The target is a DUF192 domain-containing protein from Candidatus Colwellbacteria, possibly one domain of a longer chain. Its binding site combines a helical stretch from L21 to K26 with loops carrying F30, W53, F55 and M85, and is bordered by basic residues such as K32, K45 and R58.

Target sequence: MKEIELYLKNRRLTVELADTLPRKAKGLMFRKKLESGKGMLFVFKKNQSIPIWMFGMRIPIDIIWINSAKEVVHIERDVEPCTSMHCPIMKSQTPSQYVLEVNAGLSNELGLTINELVSFNLI

The binder began as a helical miniprotein of 66 residues: DKEDKLYEILDEKFDKMLNKIDKKFKKKAKKDKDDEKAEEFLDDPEKLFELIMKIAQILFEEFIKE

All structures were modelled, and each gain, loss or tie in binding was computed rather than measured. Every variant was built on the best design so far, called the working design, and compared with it.

## D11W/L51M

With D11W/L51M, predicted affinity fell. Binder D11, in the first helix, had formed a salt bridge with target K26 and touched target F30, while binder L51 rested on target L21. The variant could not be placed reliably on the target, so its contacts and the responsible substitution remained unknown.

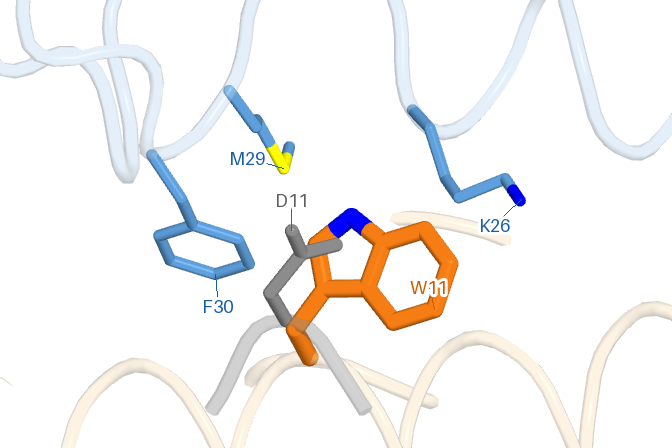
D11W near target K26, M29 and F30, with the old side chain gray, the new one orange and target residues blue. Each close-up shows one of several predicted models, with close polar atoms joined by dashes; the discussion ignores those that don't recur across predictions.

## Y7R/M53K

Y7R/M53K left predicted binding about level. Binder Y7 had lain against target F30 and R58; arginine lost F30 and brought its positive charge close to R58. In the third helix, lysine kept the methionine's contact with target W53, as its long hydrocarbon stem allows.

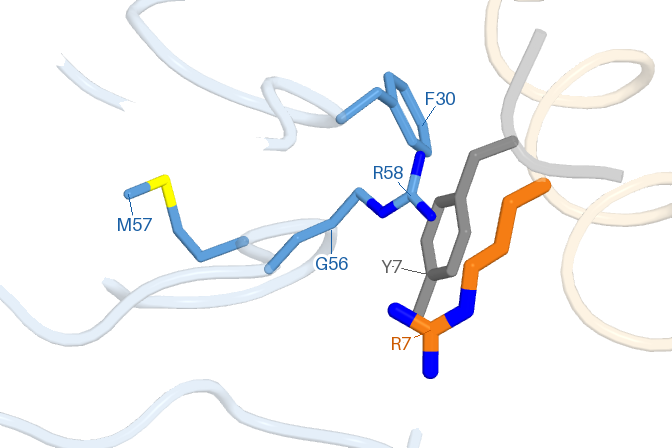
Y7R beside target F30 and R58.

## D4K/L10M/D43E

The prediction barely moved for D4K/L10M/D43E. Binder K4 gave up the aspartate's salt bridges to target K32 and R58 and sat near the like charge of K32. Methionine at 10 kept target F30 and added F55. Glutamate at 43 preserved the salt bridge to target K24 and the hydrogen bonds to K45 and Q48, but lost F44.

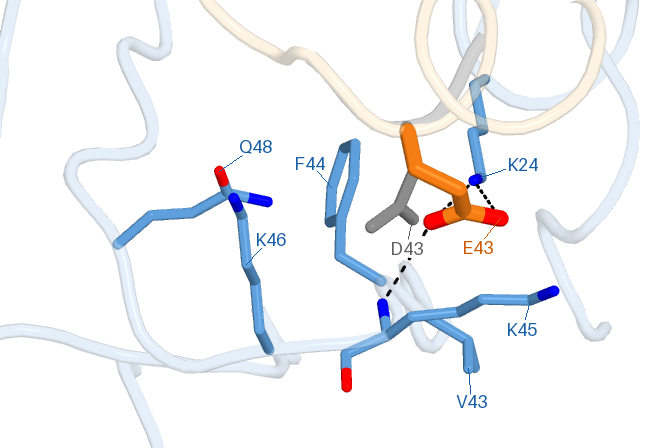
D43E among target K24, F44, K45 and Q48.

## D4V/E39D

D4V/E39D was expected to bind about as well as the starting design. Binder V4 only grazed target R58, and the shorter acid at 39 scarcely reached target K45. The salt bridges at these positions vanished without evident cost, perhaps because water competes well for exposed charges.

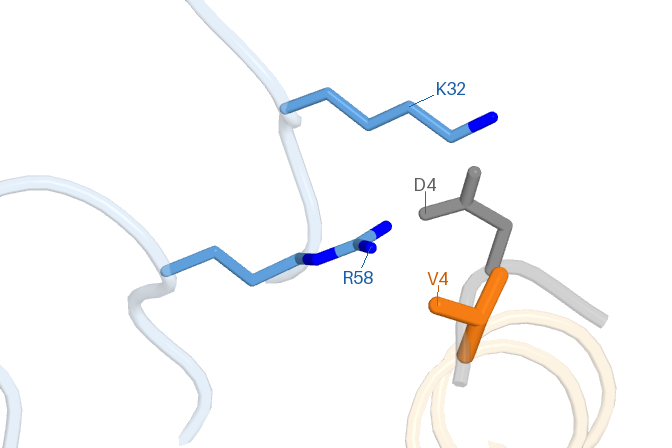
D4V near target K32 and R58.

## L18Y/P45V

L18Y/P45V came out far behind in the prediction. Binder L18 had nestled against target P22, A25 and K26, and binder P45, at the start of the third helix, against target F44, Q48 and I50. Tyrosine might crowd the target helix, or valine might disturb the turn, but no dependable model of the complex emerged to distinguish these ideas.

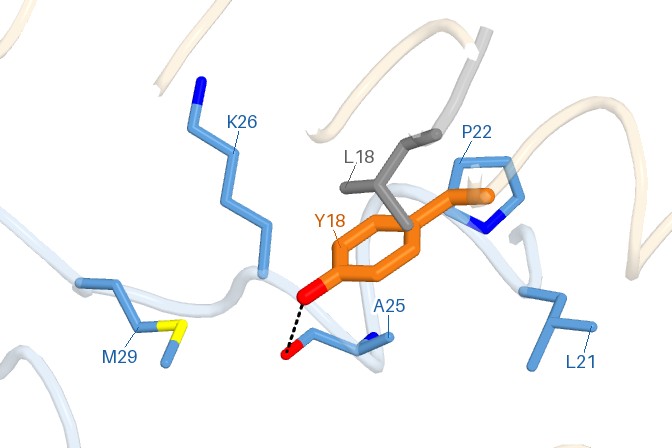
L18Y alongside target L21, P22, A25 and K26.

## E3D/Y7F/F41Y

Predicted affinity held steady with E3D/Y7F/F41Y. Phenylalanine at binder position 7 kept target F30 and R58, suggesting the hydroxyl was dispensable. Binder D3 brushed target R58, where glutamate had made no lasting contact. Tyrosine at 41 largely let go of target L21, and binder L51 lost it too.

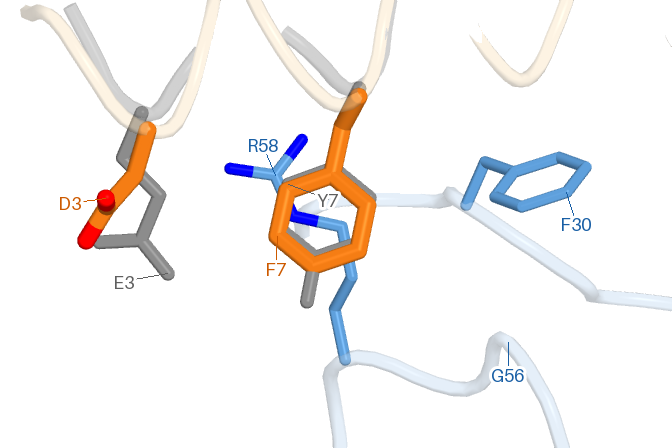
Y7F and E3D near target F30 and R58.

## F60Y

F60Y was expected to be a stronger binder and became the working design. Like phenylalanine, the tyrosine lay against target S84 and M85. Elsewhere, binder F14 gained target A25 and binder I64 reached target F55. The hydroxyl showed no hydrogen bond, so the benefit may have come from a subtly better seating of the helices.

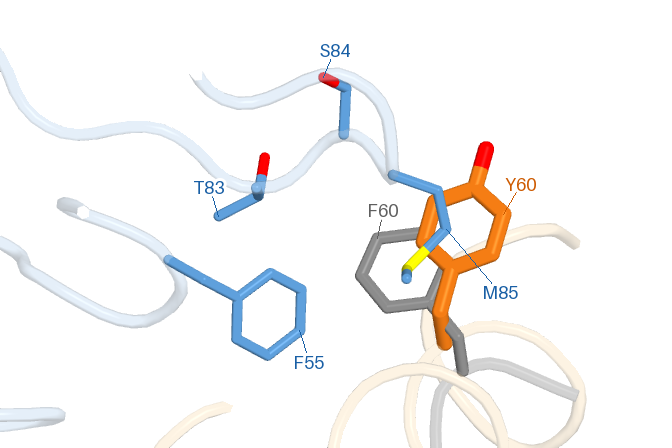
F60Y by target F55, T83, S84 and M85.

## D11K/D43S

D11K/D43S came out roughly even in the prediction. Binder K11 still touched target F30 but replaced the salt bridge to K26 with a contact between like charges. Serine at 43 stayed against target K45 while losing the hydrogen bonds to K45 and Q48. A new hydrogen bond from binder E46 to target S49 may have compensated in part.

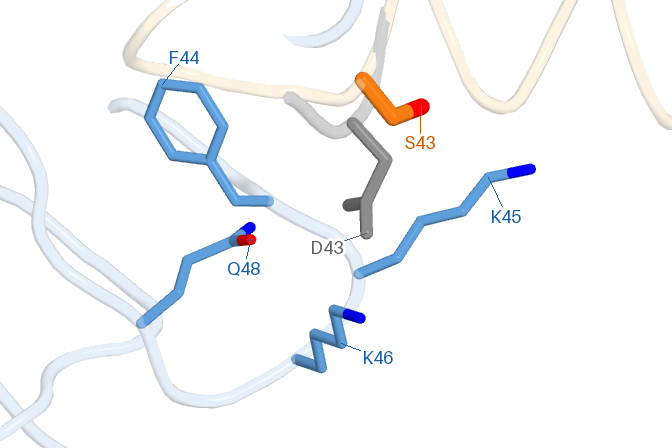
D43S next to target F44, K45 and Q48.

## L10S/Y60W

Predicted affinity dropped sharply with L10S/Y60W. Small, polar serine lost the hold that binder L10 had on target F30. Tryptophan at 60 retained target S84 and M85, but the F14 and I64 contacts that had arrived with tyrosine disappeared. Lost hydrophobic cover, an oversized ring, or both could explain the fall.

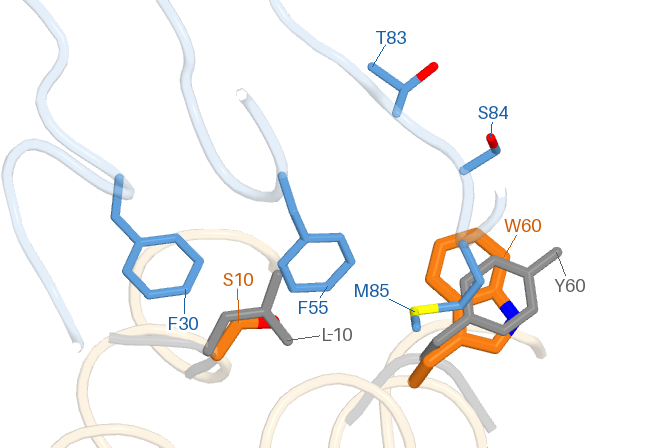
Y60W and L10S with target F30, F55, S84 and M85.

## L42A/P45G

L42A/P45G came out ahead in the prediction and was carried forward. Alanine, in the second helix, kept target L21 and a backbone hydrogen bond to K24, shedding the leucine's packing against T20 and K24. Glycine traded the proline's packing on target F44, Q48 and I50 for a backbone hydrogen bond to Q48.

Nearby, binder D43 made salt bridges to target K24 and K45 while losing its bond to the K45 backbone, and binder E46 bonded to target S49. The smaller residues may together have let this turn settle into a better polar fit.

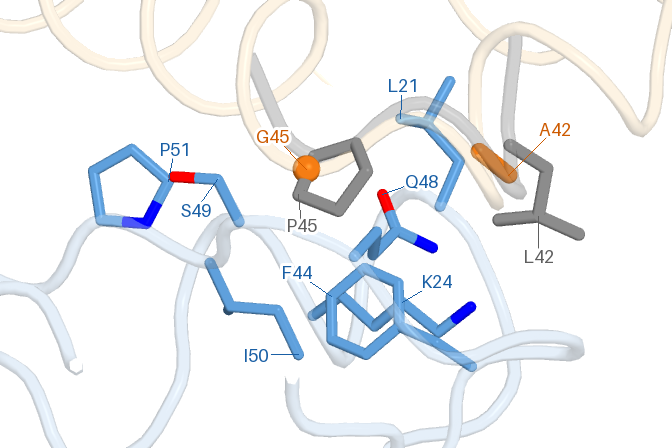
L42A and P45G near target L21, K24, F44 and Q48.

## E46V/I52D/A56V

E46V/I52D/A56V was expected to be a weaker binder. Valine at 46 kept target P51 but forfeited the hydrogen bond to S49 and salt bridge to K91. Valine at 56 held target W53 and F55 but lost M85. Aspartate took over the isoleucine's place against target A25 and W53. Burying a charge there is plausibly costly, though it was never tested alone.

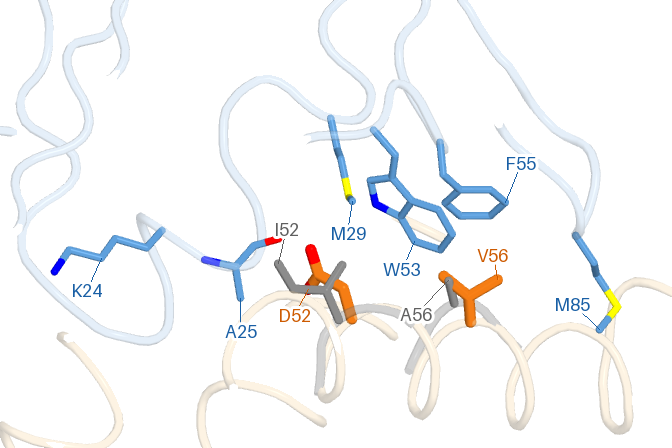
A56V and I52D by target A25, W53, F55 and M85.

## A38Y/F49M/M53K

Predicted affinity rose with A38Y/F49M/M53K, which became the working design. Tyrosine at 38 reached target L21, where alanine had made no steady contact; binder L48 also gained L21, while binder F25 lost it. Methionine at 49 matched the phenylalanine's contacts with target P51, I52, W53 and I89, and lysine at 53 added I89 to W53. Broader nonpolar contact may have helped, but no single substitution could be credited.

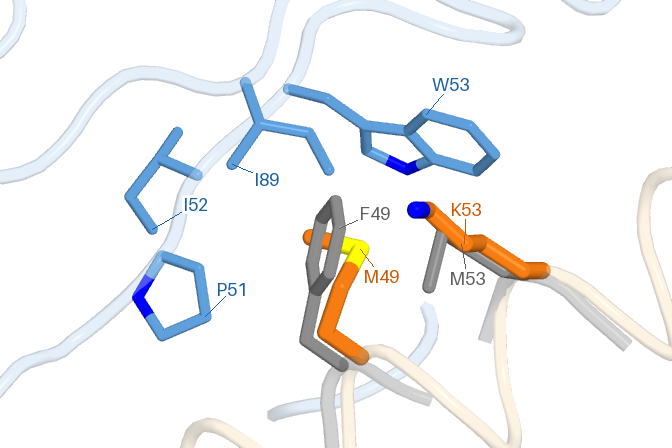
F49M and M53K against target P51, I52, W53 and I89.

## I52T

On its own, I52T made no clear difference to predicted binding and was not kept. Threonine stayed against target W53 and exchanged the isoleucine's packing on A25 for a hydrogen bond to that residue's backbone. Binder F14 also lost target A25. The new bond may have offset the lost packing.

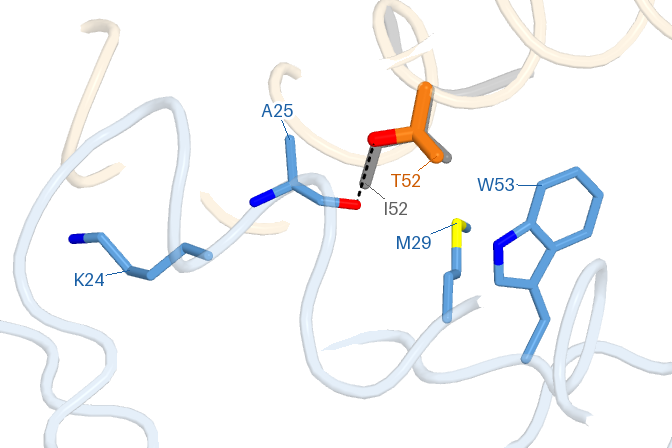
I52T near target A25 and W53.

## L18I/I52T

The pair L18I/I52T moved ahead in the prediction, and both substitutions were kept. Isoleucine at 18 retained target P22 and A25 and added L21, which binder D22 now touched as well. Threonine at 52 contacted only target W53. Since I52T alone had been neutral, the gain probably came from isoleucine's fit against the target helix, alone or in concert with threonine.

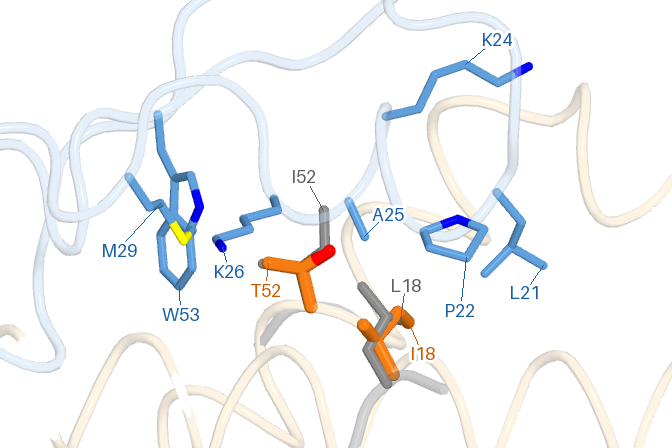
L18I and I52T with target L21, P22, A25 and W53.

## D43W

D43W lowered predicted affinity. Tryptophan kept the packing on target F44 and K45 and the backbone bond to Q48, but lost the salt bridge to K24 and the bond to the K45 backbone. Binder F41, A42 and L48 all slipped off target L21, although L51 gained it. Because serine and glutamate had been tolerated in earlier combinations, bulk seemed a likelier cause than lost charge alone.

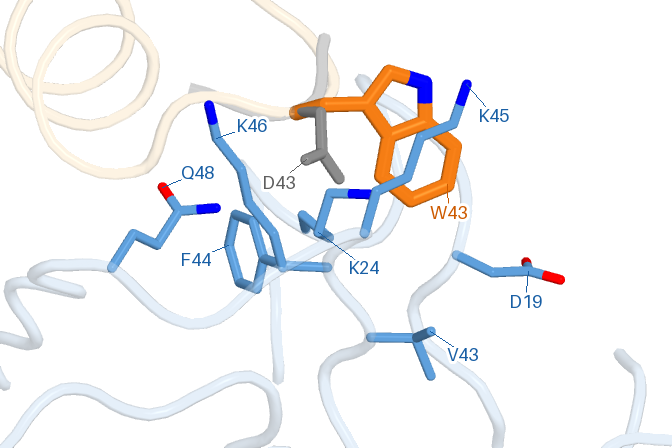
D43W among target K24, F44, K45 and Q48.

## D11E/Q57R

D11E/Q57R was expected to bind much like the working design. Glutamate preserved the salt bridge to target K26 and the contact with F30, adding some packing against K26. Arginine at 57 leaned on target M85 just as glutamine had.

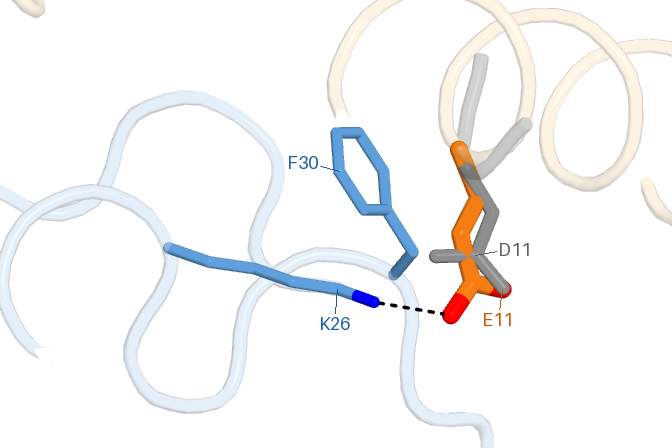
D11E facing target K26 and F30.

## D11E/D44N

Predicted affinity was essentially unchanged by D11E/D44N. Glutamate again paired with target K26 and touched F30. In the binder's loop, D44 had only skimmed target Q48, and asparagine skimmed Q48 and F44. Elsewhere, binder E46 gained a hydrogen bond to target S49 and binder Y38 lost target L21.

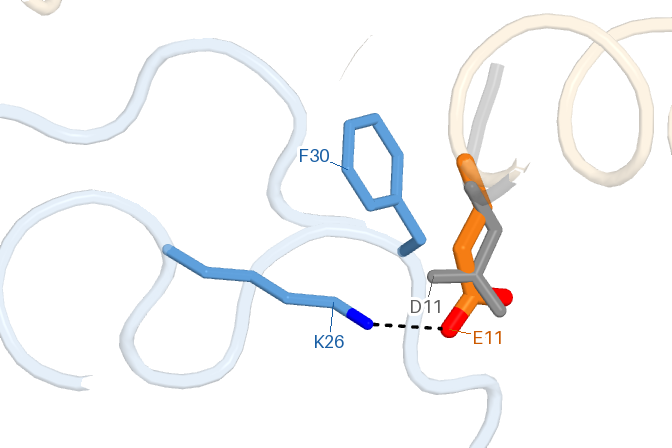
D11E beside target K26 and F30.

## K53R

K53R tied with the working design in the prediction. Arginine rested on target W53 and I89, as lysine had. Both offer a long stem with a positive tip, which probably made them interchangeable here.

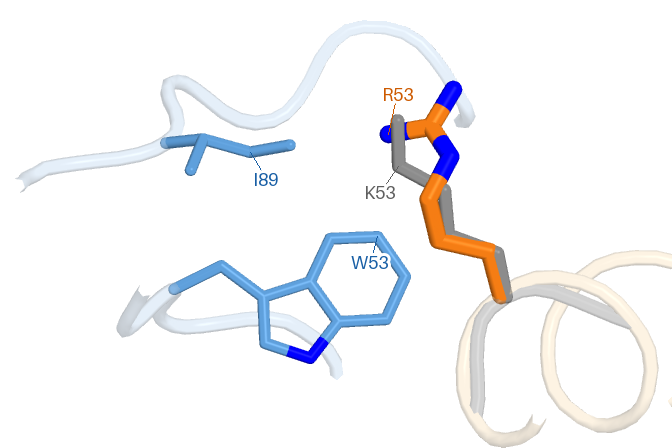
K53R against target W53 and I89.

## A56M/Q57R/L59A

A56M/Q57R/L59A fell behind in the prediction. Methionine at 56 kept target F55 but left W53 for M29 and F30. Arginine at 57 now hardly met target M85, and alanine at 59 lost the leucine's faint contact with target F30. Binder F14 came off target M29, L48 off F44 and Y60 off M85. As Q57R had been tolerated earlier, the larger residue at 56 may have wedged the surfaces apart, though L59A could also have contributed.

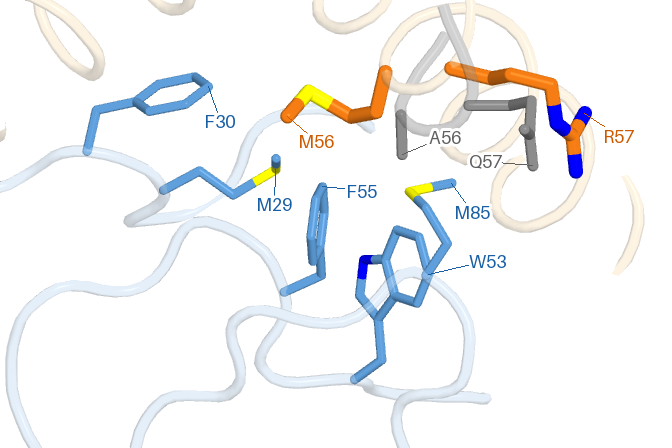
A56M and Q57R near target M29, F30, W53, F55 and M85.

## What the target asks of a binder

The best design carried L18I, A38Y, L42A, P45G, F49M, I52T, M53K and F60Y. It was predicted to bind far more strongly than the starting design, with a confidently modelled interface.

Final sequence: DKEDKLYEILDEKFDKMINKIDKKFKKKAKKDKDDEKYEEFADDGEKLMELTKKIAQILYEEFIKE

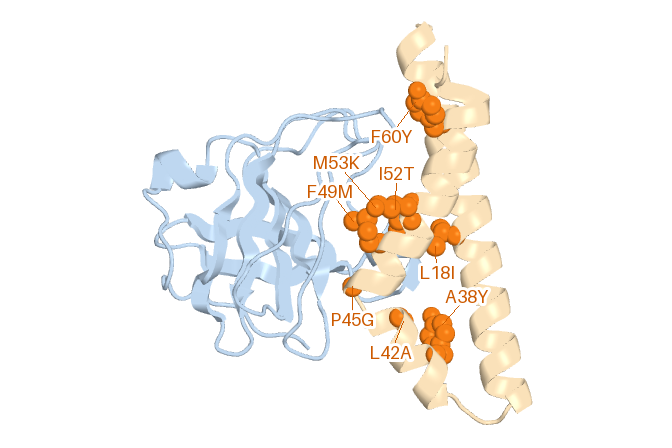
The final complex, with the target pale blue, the binder pale orange and side chains that differ from the start as orange spheres.

The predictions favored nonpolar cover from the binder's first helix: L10 and F14 against target F30, and isoleucine at 18 against target L21, P22 and A25. Binder Y38, F41 and L48 also gathered around target L21. In the third helix, they favored methionine at 49 and a long side chain at 53 over target W53 and I89, an uncharged residue at 52, alanine at 56, and tyrosine at 60 against target S84 and M85.

Between the second and third helices, the models preferred small residues at 42 and 45 and a polar one at 43, allowing hydrogen bonds around target K24, K45 and Q48. Salt bridges from binder positions 4, 11 and 39 appeared negotiable.

The clearest thing to avoid was tryptophan at 43. Bulky rings at 11 and 18, tryptophan at 60, serine at 10, aspartate at 52, valine at 45 or 46 and larger residues at 56 were also disfavored in the predictions, though only in combination with other substitutions.